The site on this aldehyde-activating protein from Burkholderiales posed a problem of mixed chemistry. Small hydrophobic side chains and a phenylalanine lay among serines, threonines and exposed backbone, much of it in loops. A binder had to cover the nonpolar parts without leaving the polar groups short of partners. The structures and outcomes here all came from a structural model, and remain plausible predictions that no experiment has checked.

Target sequence: MTANACECFKPNGTTQWTDRTDIGATADHWDMTHMRCAKCGTHWVRAFTEHEAFSRSGRFYRAPVTDAELSEITADAALARIEAAPLRIAGGSRFDGVEHVSSGPAQLMTAS

Starting nanobody: EVQLVESGGGLVQAGGSLRLSCVASGITISNRNLAWYRQPPGNERDWVATIYSGLTFYADSVKGRFTVSRDNAKNTLYLQMNSLEPEDTATYYCWDINTTIWGQGTLVTVSS

Modelled complex:
Amino acid sequence: MTANACECFKPNGTTQWTDRTDIGATADHWDMTHMRCAKCGTHWVRAFTEHEAFSRSGRFYRAPVTDAELSEITADAALARIEAAPLRIAGGSRFDGVEHVSSGPAQLMTAS
Amino acid sequence: EVQLVESGGGLVQAGGSLRLSCVASGITISNRNLAWYRQPPGNERDWVATIYSGLTFYADSVKGRFTVSRDNAKNTLYLQMNSLEPEDTATYYCWDINTTIWGQGTLVTVSS
Repeated sequence: MTANACECFKPNGTTQWTDRTDIGATADHWDMTHMRCAKCGTHWVRAFTEHEAFSRSGRFYRAPVTDAELSEITADAALARIEAAPLRIAGGSRFDGVEHVSSGPAQLMTAS
Repeated sequence: EVQLVESGGGLVQAGGSLRLSCVASGITISNRNLAWYRQPPGNERDWVATIYSGLTFYADSVKGRFTVSRDNAKNTLYLQMNSLEPEDTATYYCWDINTTIWGQGTLVTVSS
């Protein structure tokens, strides 16, 4: 058996999401949402941004979180959680629709 | 009940090696995303390494010196630490990303 059999933990998966909830926006213009995998129930937070003046500028980053972490989570805290995550999936038109996995501390930038 | 038990810590001179073990019960380690963290004395926990679906990721400070592996038959995650430096002194924890369960930790002290 391979680790992480559920498709929500795989890049380029066809995950169906439930419980989509807006968390809010950060000062650096990340749109933060919470969503839950319909198959395995794992909670995820997602950061999204795009530059409306440029095509292929949209990007997201998502990371798994616990129920406890979601209680009263703010947009800044959700972004910080993604930036510190031991597992993070990135995608969007900025990456030509190809999703990538990364791990560990990162600084996510809206200007690039 | 999920439990993670770390062992293998101890006192070692700079330049030495140790192998840490994290024995799991209540989960099957082969199908999980797992991470090693460390907490230096008086500091916050820092990410060290992640194992994800056959891929491994390392903090820059340990790349080339530390190696994560698992033994599915023993339901055990390993951290091989080579070329140890005093800055590696910390309590080391394994962590199951899916359930957010922490082990009790094992202390590594690297003397100069």

Residues are numbered sequentially along each chain, not by an antibody scheme. At the start, the binder's Trp47, Trp95 and Ile97 gathered around target Pro86, with Trp47 also covering the target loop from Ser103 to Pro105. In CDR2, Thr50 hydrogen-bonded to target Ser103 and the backbone of Pro86, Tyr52 hydrogen-bonded to the backbone of target Phe9, and Phe57 lay along target Val101 to Ser103. Each step made replacements in the incumbent, the best design up to that point, and was judged against it.

The first step, I29L+R32H, made the modelled interface deteriorate sharply. In the binder's CDR1, Ile29 had made no steady target contact and Arg32 had only grazed target Asn4. The variant could not be docked with confidence, a result those sparse contacts did not explain.

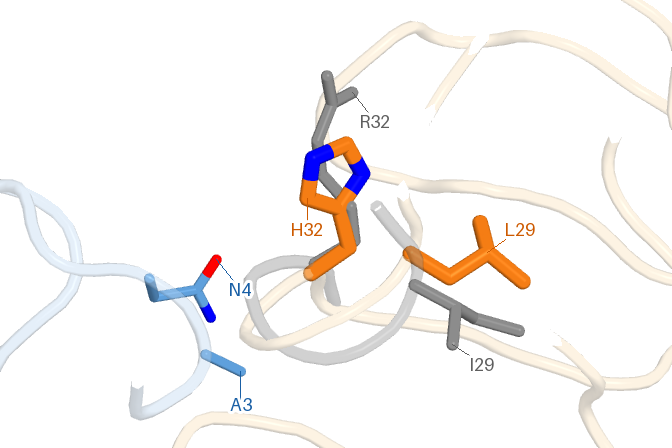
R32H and I29L overlaid on the earlier pose near target Ala3 and Asn4, with old side chains gray, new ones orange and target residues blue. In every panel, a dashed line is a polar contact in that particular model; only those that persist from model to model count as bonds in the text.

With S30G+Y52H, binding became far less likely by the model, and no reliable pose emerged. Binder Ser30 had merely brushed target Ala3, but Tyr52 had packed against Phe9, Leu87 and Val101 besides making its hydrogen bond. The shorter, more polar histidine may have been unable to do both jobs, though the glycine could also have loosened CDR1.

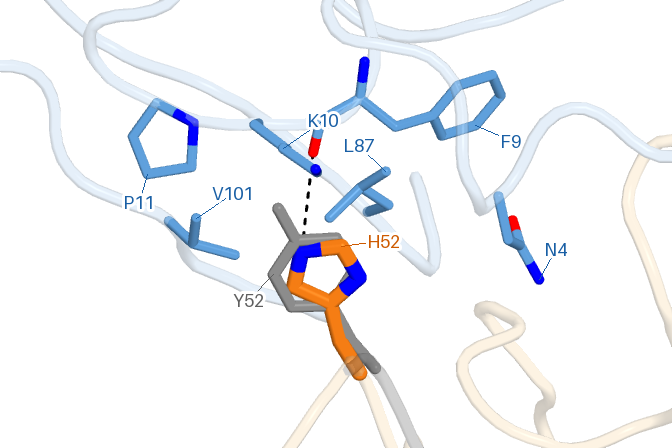
Y52H among target Phe9, Leu87 and Val101.

S30G+N31D also brought a steep deterioration in the modelled interface. Both binder residues had lightly touched the target's N-terminal segment, Asn31 along Thr2 to Asn4. With no trustworthy pose, the effect of a new charge could not be separated from that of a more flexible backbone.

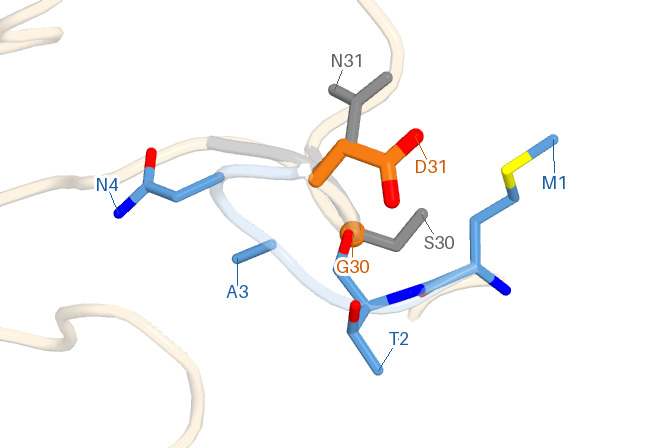
N31D and S30G overlaid on the earlier pose beside target Met1 to Asn4.

A35S+I97L left the design much less likely to bind, by the model, and its placement was uncertain. Binder Ala35 had skimmed target Pro86, while Ile97 in CDR3 had packed against it. Serine brought a hydroxyl near a nonpolar ring and leucine moved the side-chain branch outward, so either might have spoiled the fit.

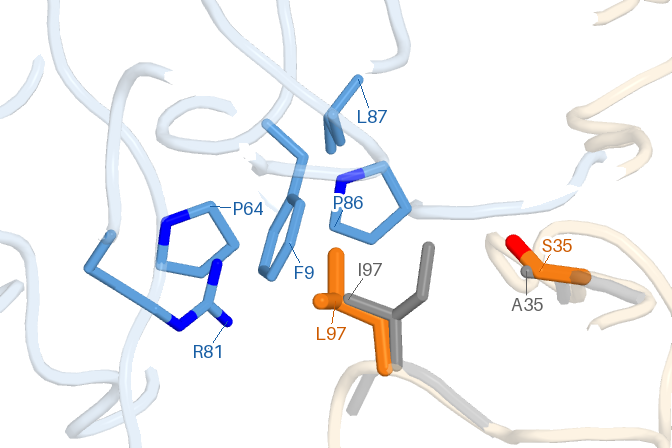
I97L and A35S overlaid on the earlier pose around target Pro86 and Leu87.

Under R32H+G54D the modelled interface improved, and the pair entered the incumbent. Binder His32 packed against target Ala3, where arginine had only grazed Asn4, and Asp54 in CDR2 stayed clear of the target like the glycine before it. Framework Tyr37 gained contact with target Pro86, while Tyr52 lost its packing on Phe9. A compact ring may have suited the small alanine, but His32 had also been in the failed first step and could not take the credit alone.

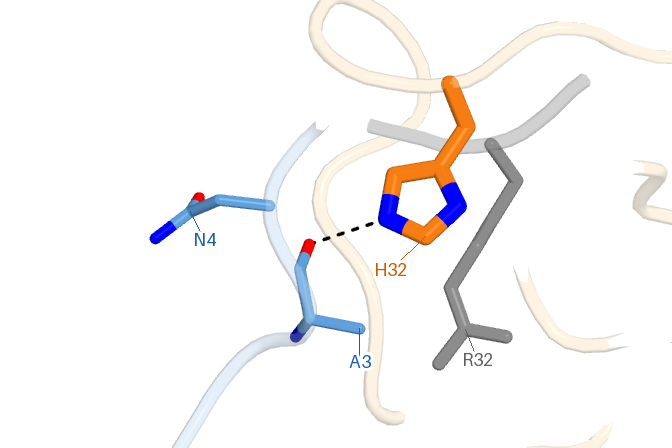
R32H next to target Ala3 and Asn4.

The model rated F57L+I97L far less likely to bind and found no dependable pose. Binder Phe57 had spanned target Val101 to Ser103, and Ile97 had by now been resting on both Pro86 and Leu87. The leucines kept these positions nonpolar, which suggested that shape mattered as well as hydrophobicity.

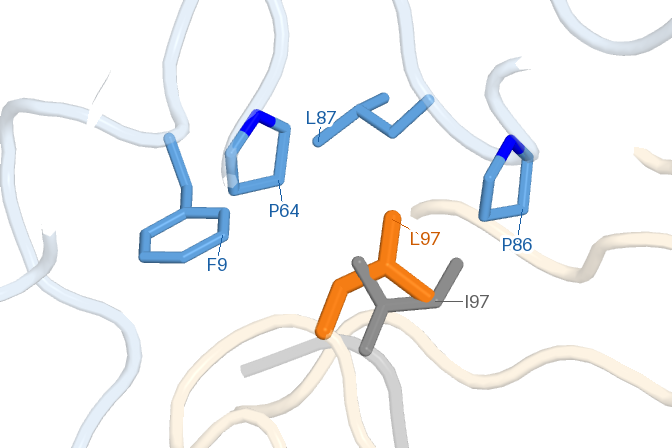
I97L near target Phe9, Pro64, Pro86 and Leu87.

G26N+F57M left the modelled interface about as good as before, and the incumbent stayed. Binder position 26 made no steady contact in either form. Met57 kept hold of target Ser102 and Ser103 but gave up Val101, and Thr50 lost its hydrogen bond to Ser103. Long, flexible methionine seemed able to replace much of the ring's surface.

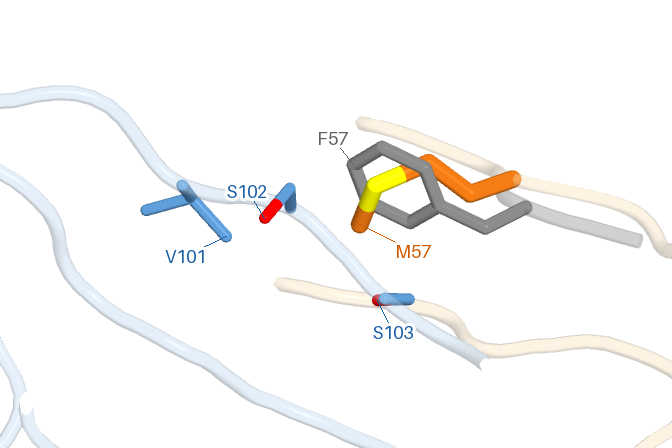
F57M along target Val101, Ser102 and Ser103.

After Y52F+I97E the modelled interface deteriorated severely, leaving no credible pose. Phenylalanine lacked the hydroxyl that probably linked binder Tyr52 to the backbone of target Phe9. Glutamate put a charge where Ile97 had met the nonpolar Pro86 and Leu87. Either change could have been enough.

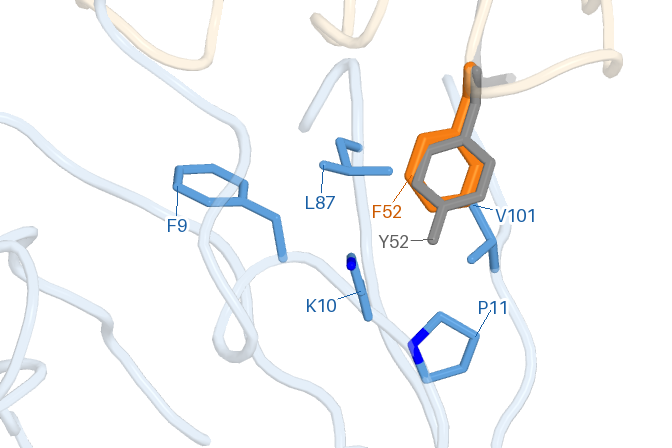
Y52F overlaid on the earlier pose near target Phe9, Leu87 and Val101.

I27L+T100G was more likely to bind, by the model, and became the incumbent. Binder position 27 remained out of steady contact, Gly100 barely reached the target Thr66 that threonine had packed against, and Thr50 lost its hydrogen bond to Ser103. These losses did not explain the gain, though they suggested that neither contact was essential.

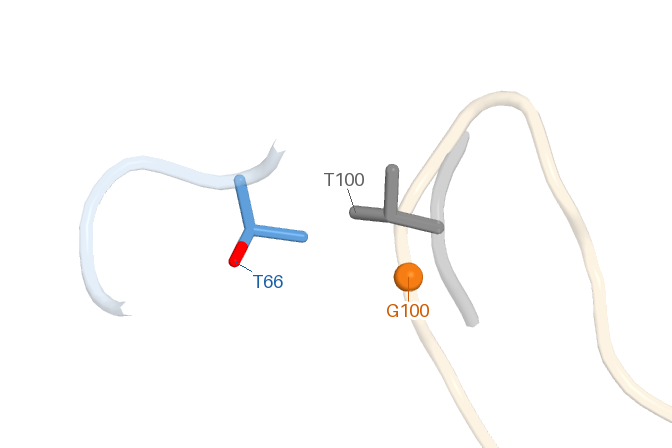
T100G beside target Thr66.

I29L+N33S improved the modelled interface and was carried forward. Binder Asn33, which by then leaned on target Leu87, gave way to a serine that hydrogen-bonded to Asn4, and Trp95 gained packing against target Thr66. A small hydroxyl paired with an amide was plausibly a better match than an amide against leucine. Leu29 made no steady contact, and its acceptance here showed that the first step's replacements could both be tolerated in another background.

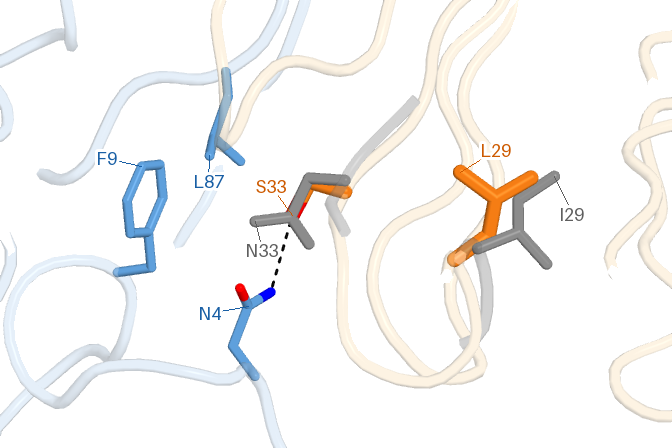
N33S and I29L with target Asn4, Phe9 and Leu87.

N31D+S33D made the design far less likely to bind, by the model. In the incumbent, binder Asn31 had packed against target Thr2, Asn4 and Ala5, with a backbone-to-backbone hydrogen bond to Ala5. Asp31 kept only a faint touch on Ala5. Asp33 exchanged the hydrogen bond to Asn4 for contact with Leu87, and Trp95 lost target Thr66. Carboxylates are costly to remove from water, and these uncharged target residues probably offered little in return.

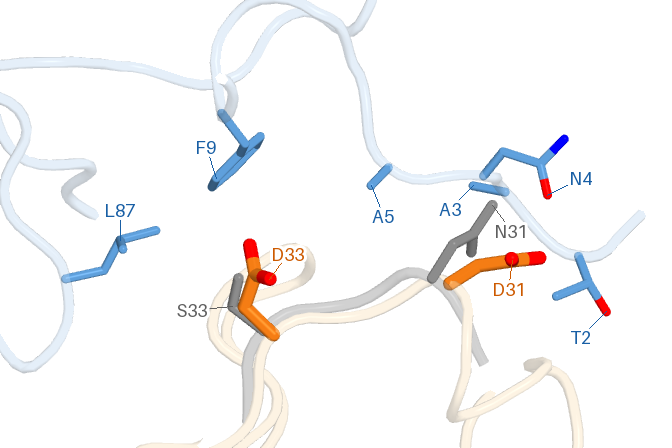
N31D and S33D near target Thr2 to Ala5, Phe9 and Leu87.

For D54E+F57Y the modelled interface deteriorated greatly, and no pose could be trusted. Binder Asp54 had made no steady contact, so suspicion fell more on position 57, where an added hydroxyl may not have fitted against target Val101 to Ser103.

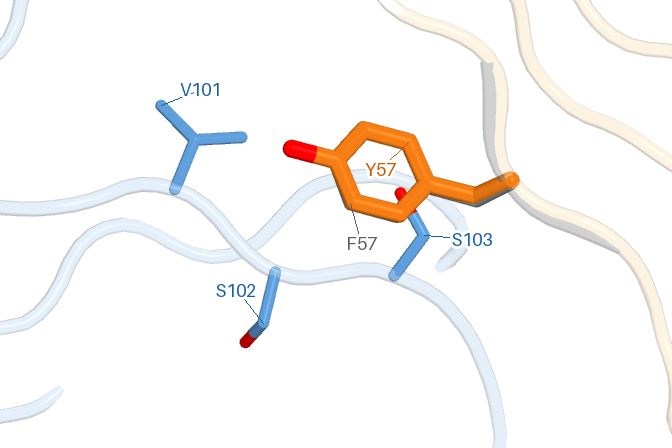
F57Y overlaid on the earlier pose at target Val101 to Ser103.

S53R+F57Y was likewise much less likely to bind, by the model, and could not be placed reliably. Binder Ser53 had lain outside the interface, whereas Phe57 had covered the same target stretch as before. Failure beside a different partner strengthened the case against Tyr57, without clearing the bulky arginine.

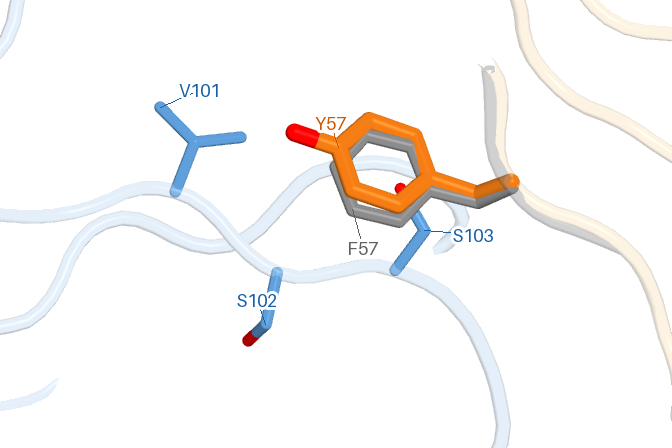
F57Y, from the variant carrying S53R, overlaid on the earlier pose by target Val101, Ser102 and Ser103.

S33N+T99Y caused a large deterioration of the modelled interface. The restored binder Asn33 lost serine's hydrogen bond to target Asn4 and barely reached Leu87, while Tyr99, like threonine, found no steady contact. The pose shifted, with binder Asn31 losing its packing on Asn4 and Phe57 on Ser102. This fitted a preference for serine at 33, although Tyr99 might have driven the shift.

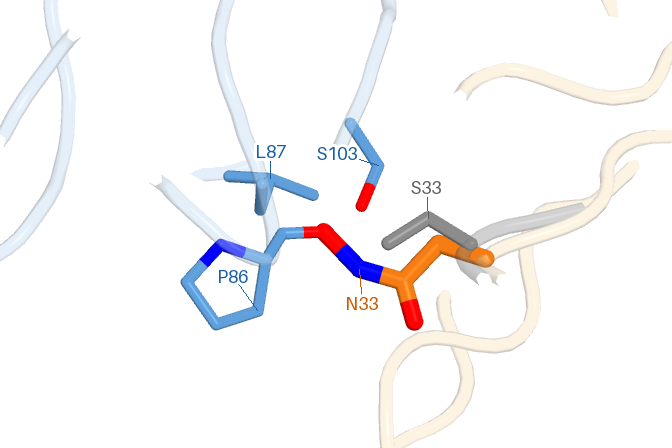
S33N with target Pro86, Leu87 and Ser103, the old binder overlaid on the new pose.

With S53D+W95Q the design became more likely to bind, by the model, and both replacements were kept. Binder Asp53 had no steady target contact. Gln95 only brushed target Pro86, whereas the tryptophan had packed against Thr66. The contacts gave no clear reason for the gain, but a large aromatic appeared unnecessary at 95.

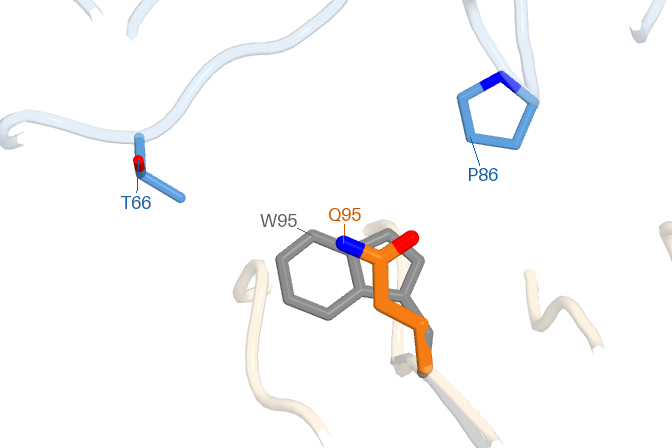
W95Q near target Thr66 and Pro86.

H32L+I97L made the modelled interface deteriorate markedly. Binder Leu32 lost histidine's light touch on target Asn4, and neighbouring Asn31 lost its packing on Ala5. Leu97 still met target Pro86 but no longer Leu87, and a regained hydrogen bond from Thr50 to Ser103 did not compensate. Every variant with Leu97 had fared badly, suggesting that isoleucine's branch near the backbone fitted this patch better.

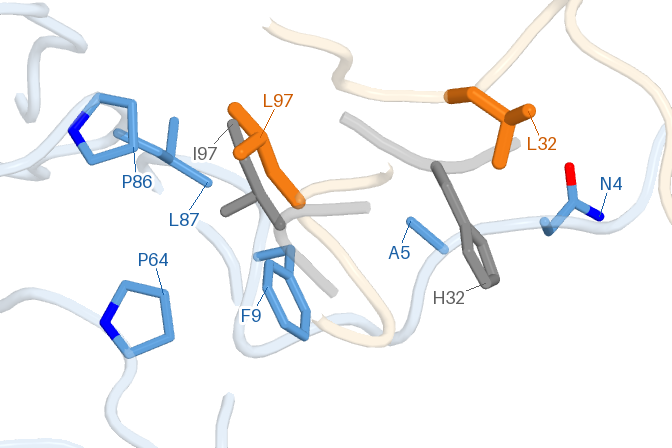
I97L and H32L with target Asn4, Ala5, Pro86 and Leu87.

The best design overall was the incumbent that followed S53D+W95Q, carrying I27L+I29L+R32H+N33S+S53D+G54D+W95Q+T100G. By the model it was far more likely to bind than the start, and its interface was predicted with confidence.

Final sequence: EVQLVESGGGLVQAGGSLRLSCVASGLTLSNHSLAWYRQPPGNERDWVATIYDDLTFYADSVKGRFTVSRDNAKNTLYLQMNSLEPEDTATYYCQDINTGIWGQGTLVTVSS

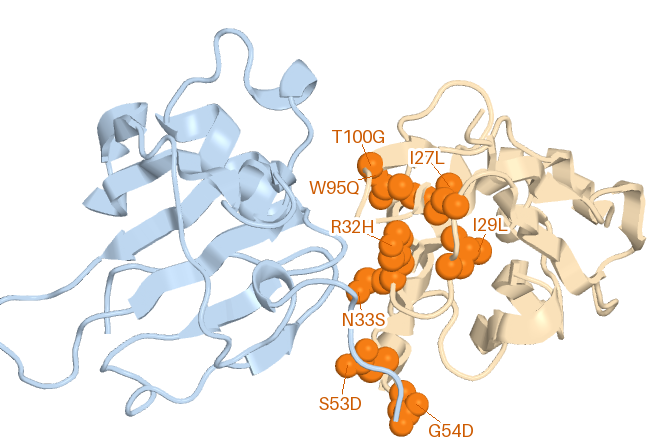
The whole final complex, with the target pale blue, the binder pale orange and side chains that differ from the start as orange spheres.

The predictions favored a binder that enclosed target Pro86 and Leu87 in well-fitted nonpolar surface. Aromatic Tyr37 and Trp47 met the proline, Trp47 also covered Ser103 to Pro105, and beta-branched Ile97 bridged Pro86 and Leu87. Hydroxyl-bearing residues suited the exposed target backbone, Thr50 at Pro86 and Tyr52 at Phe9, with the tyrosine ring resting on Leu87 and Val101. Binder Asn98 packed against Phe9. Position 57 was served by phenylalanine against Val101 and Ser103, with methionine tolerated. Beside target Asn4 and Ala5, the model favored neutral, polar Asn31 and a small serine at 33, although the serine's hydrogen bond was not a clear feature of the final interface.

Acidic residues were accepted at binder positions 53 and 54, away from the target, but appeared only in poor variants at 31, 33 and 97. The predictions also argued against Leu97, against leucine or tyrosine at 57, and against giving up Tyr52. Because every replacement was tested with a partner, the firmest of these warnings were those that recurred with different partners, above all Leu97 and Tyr57.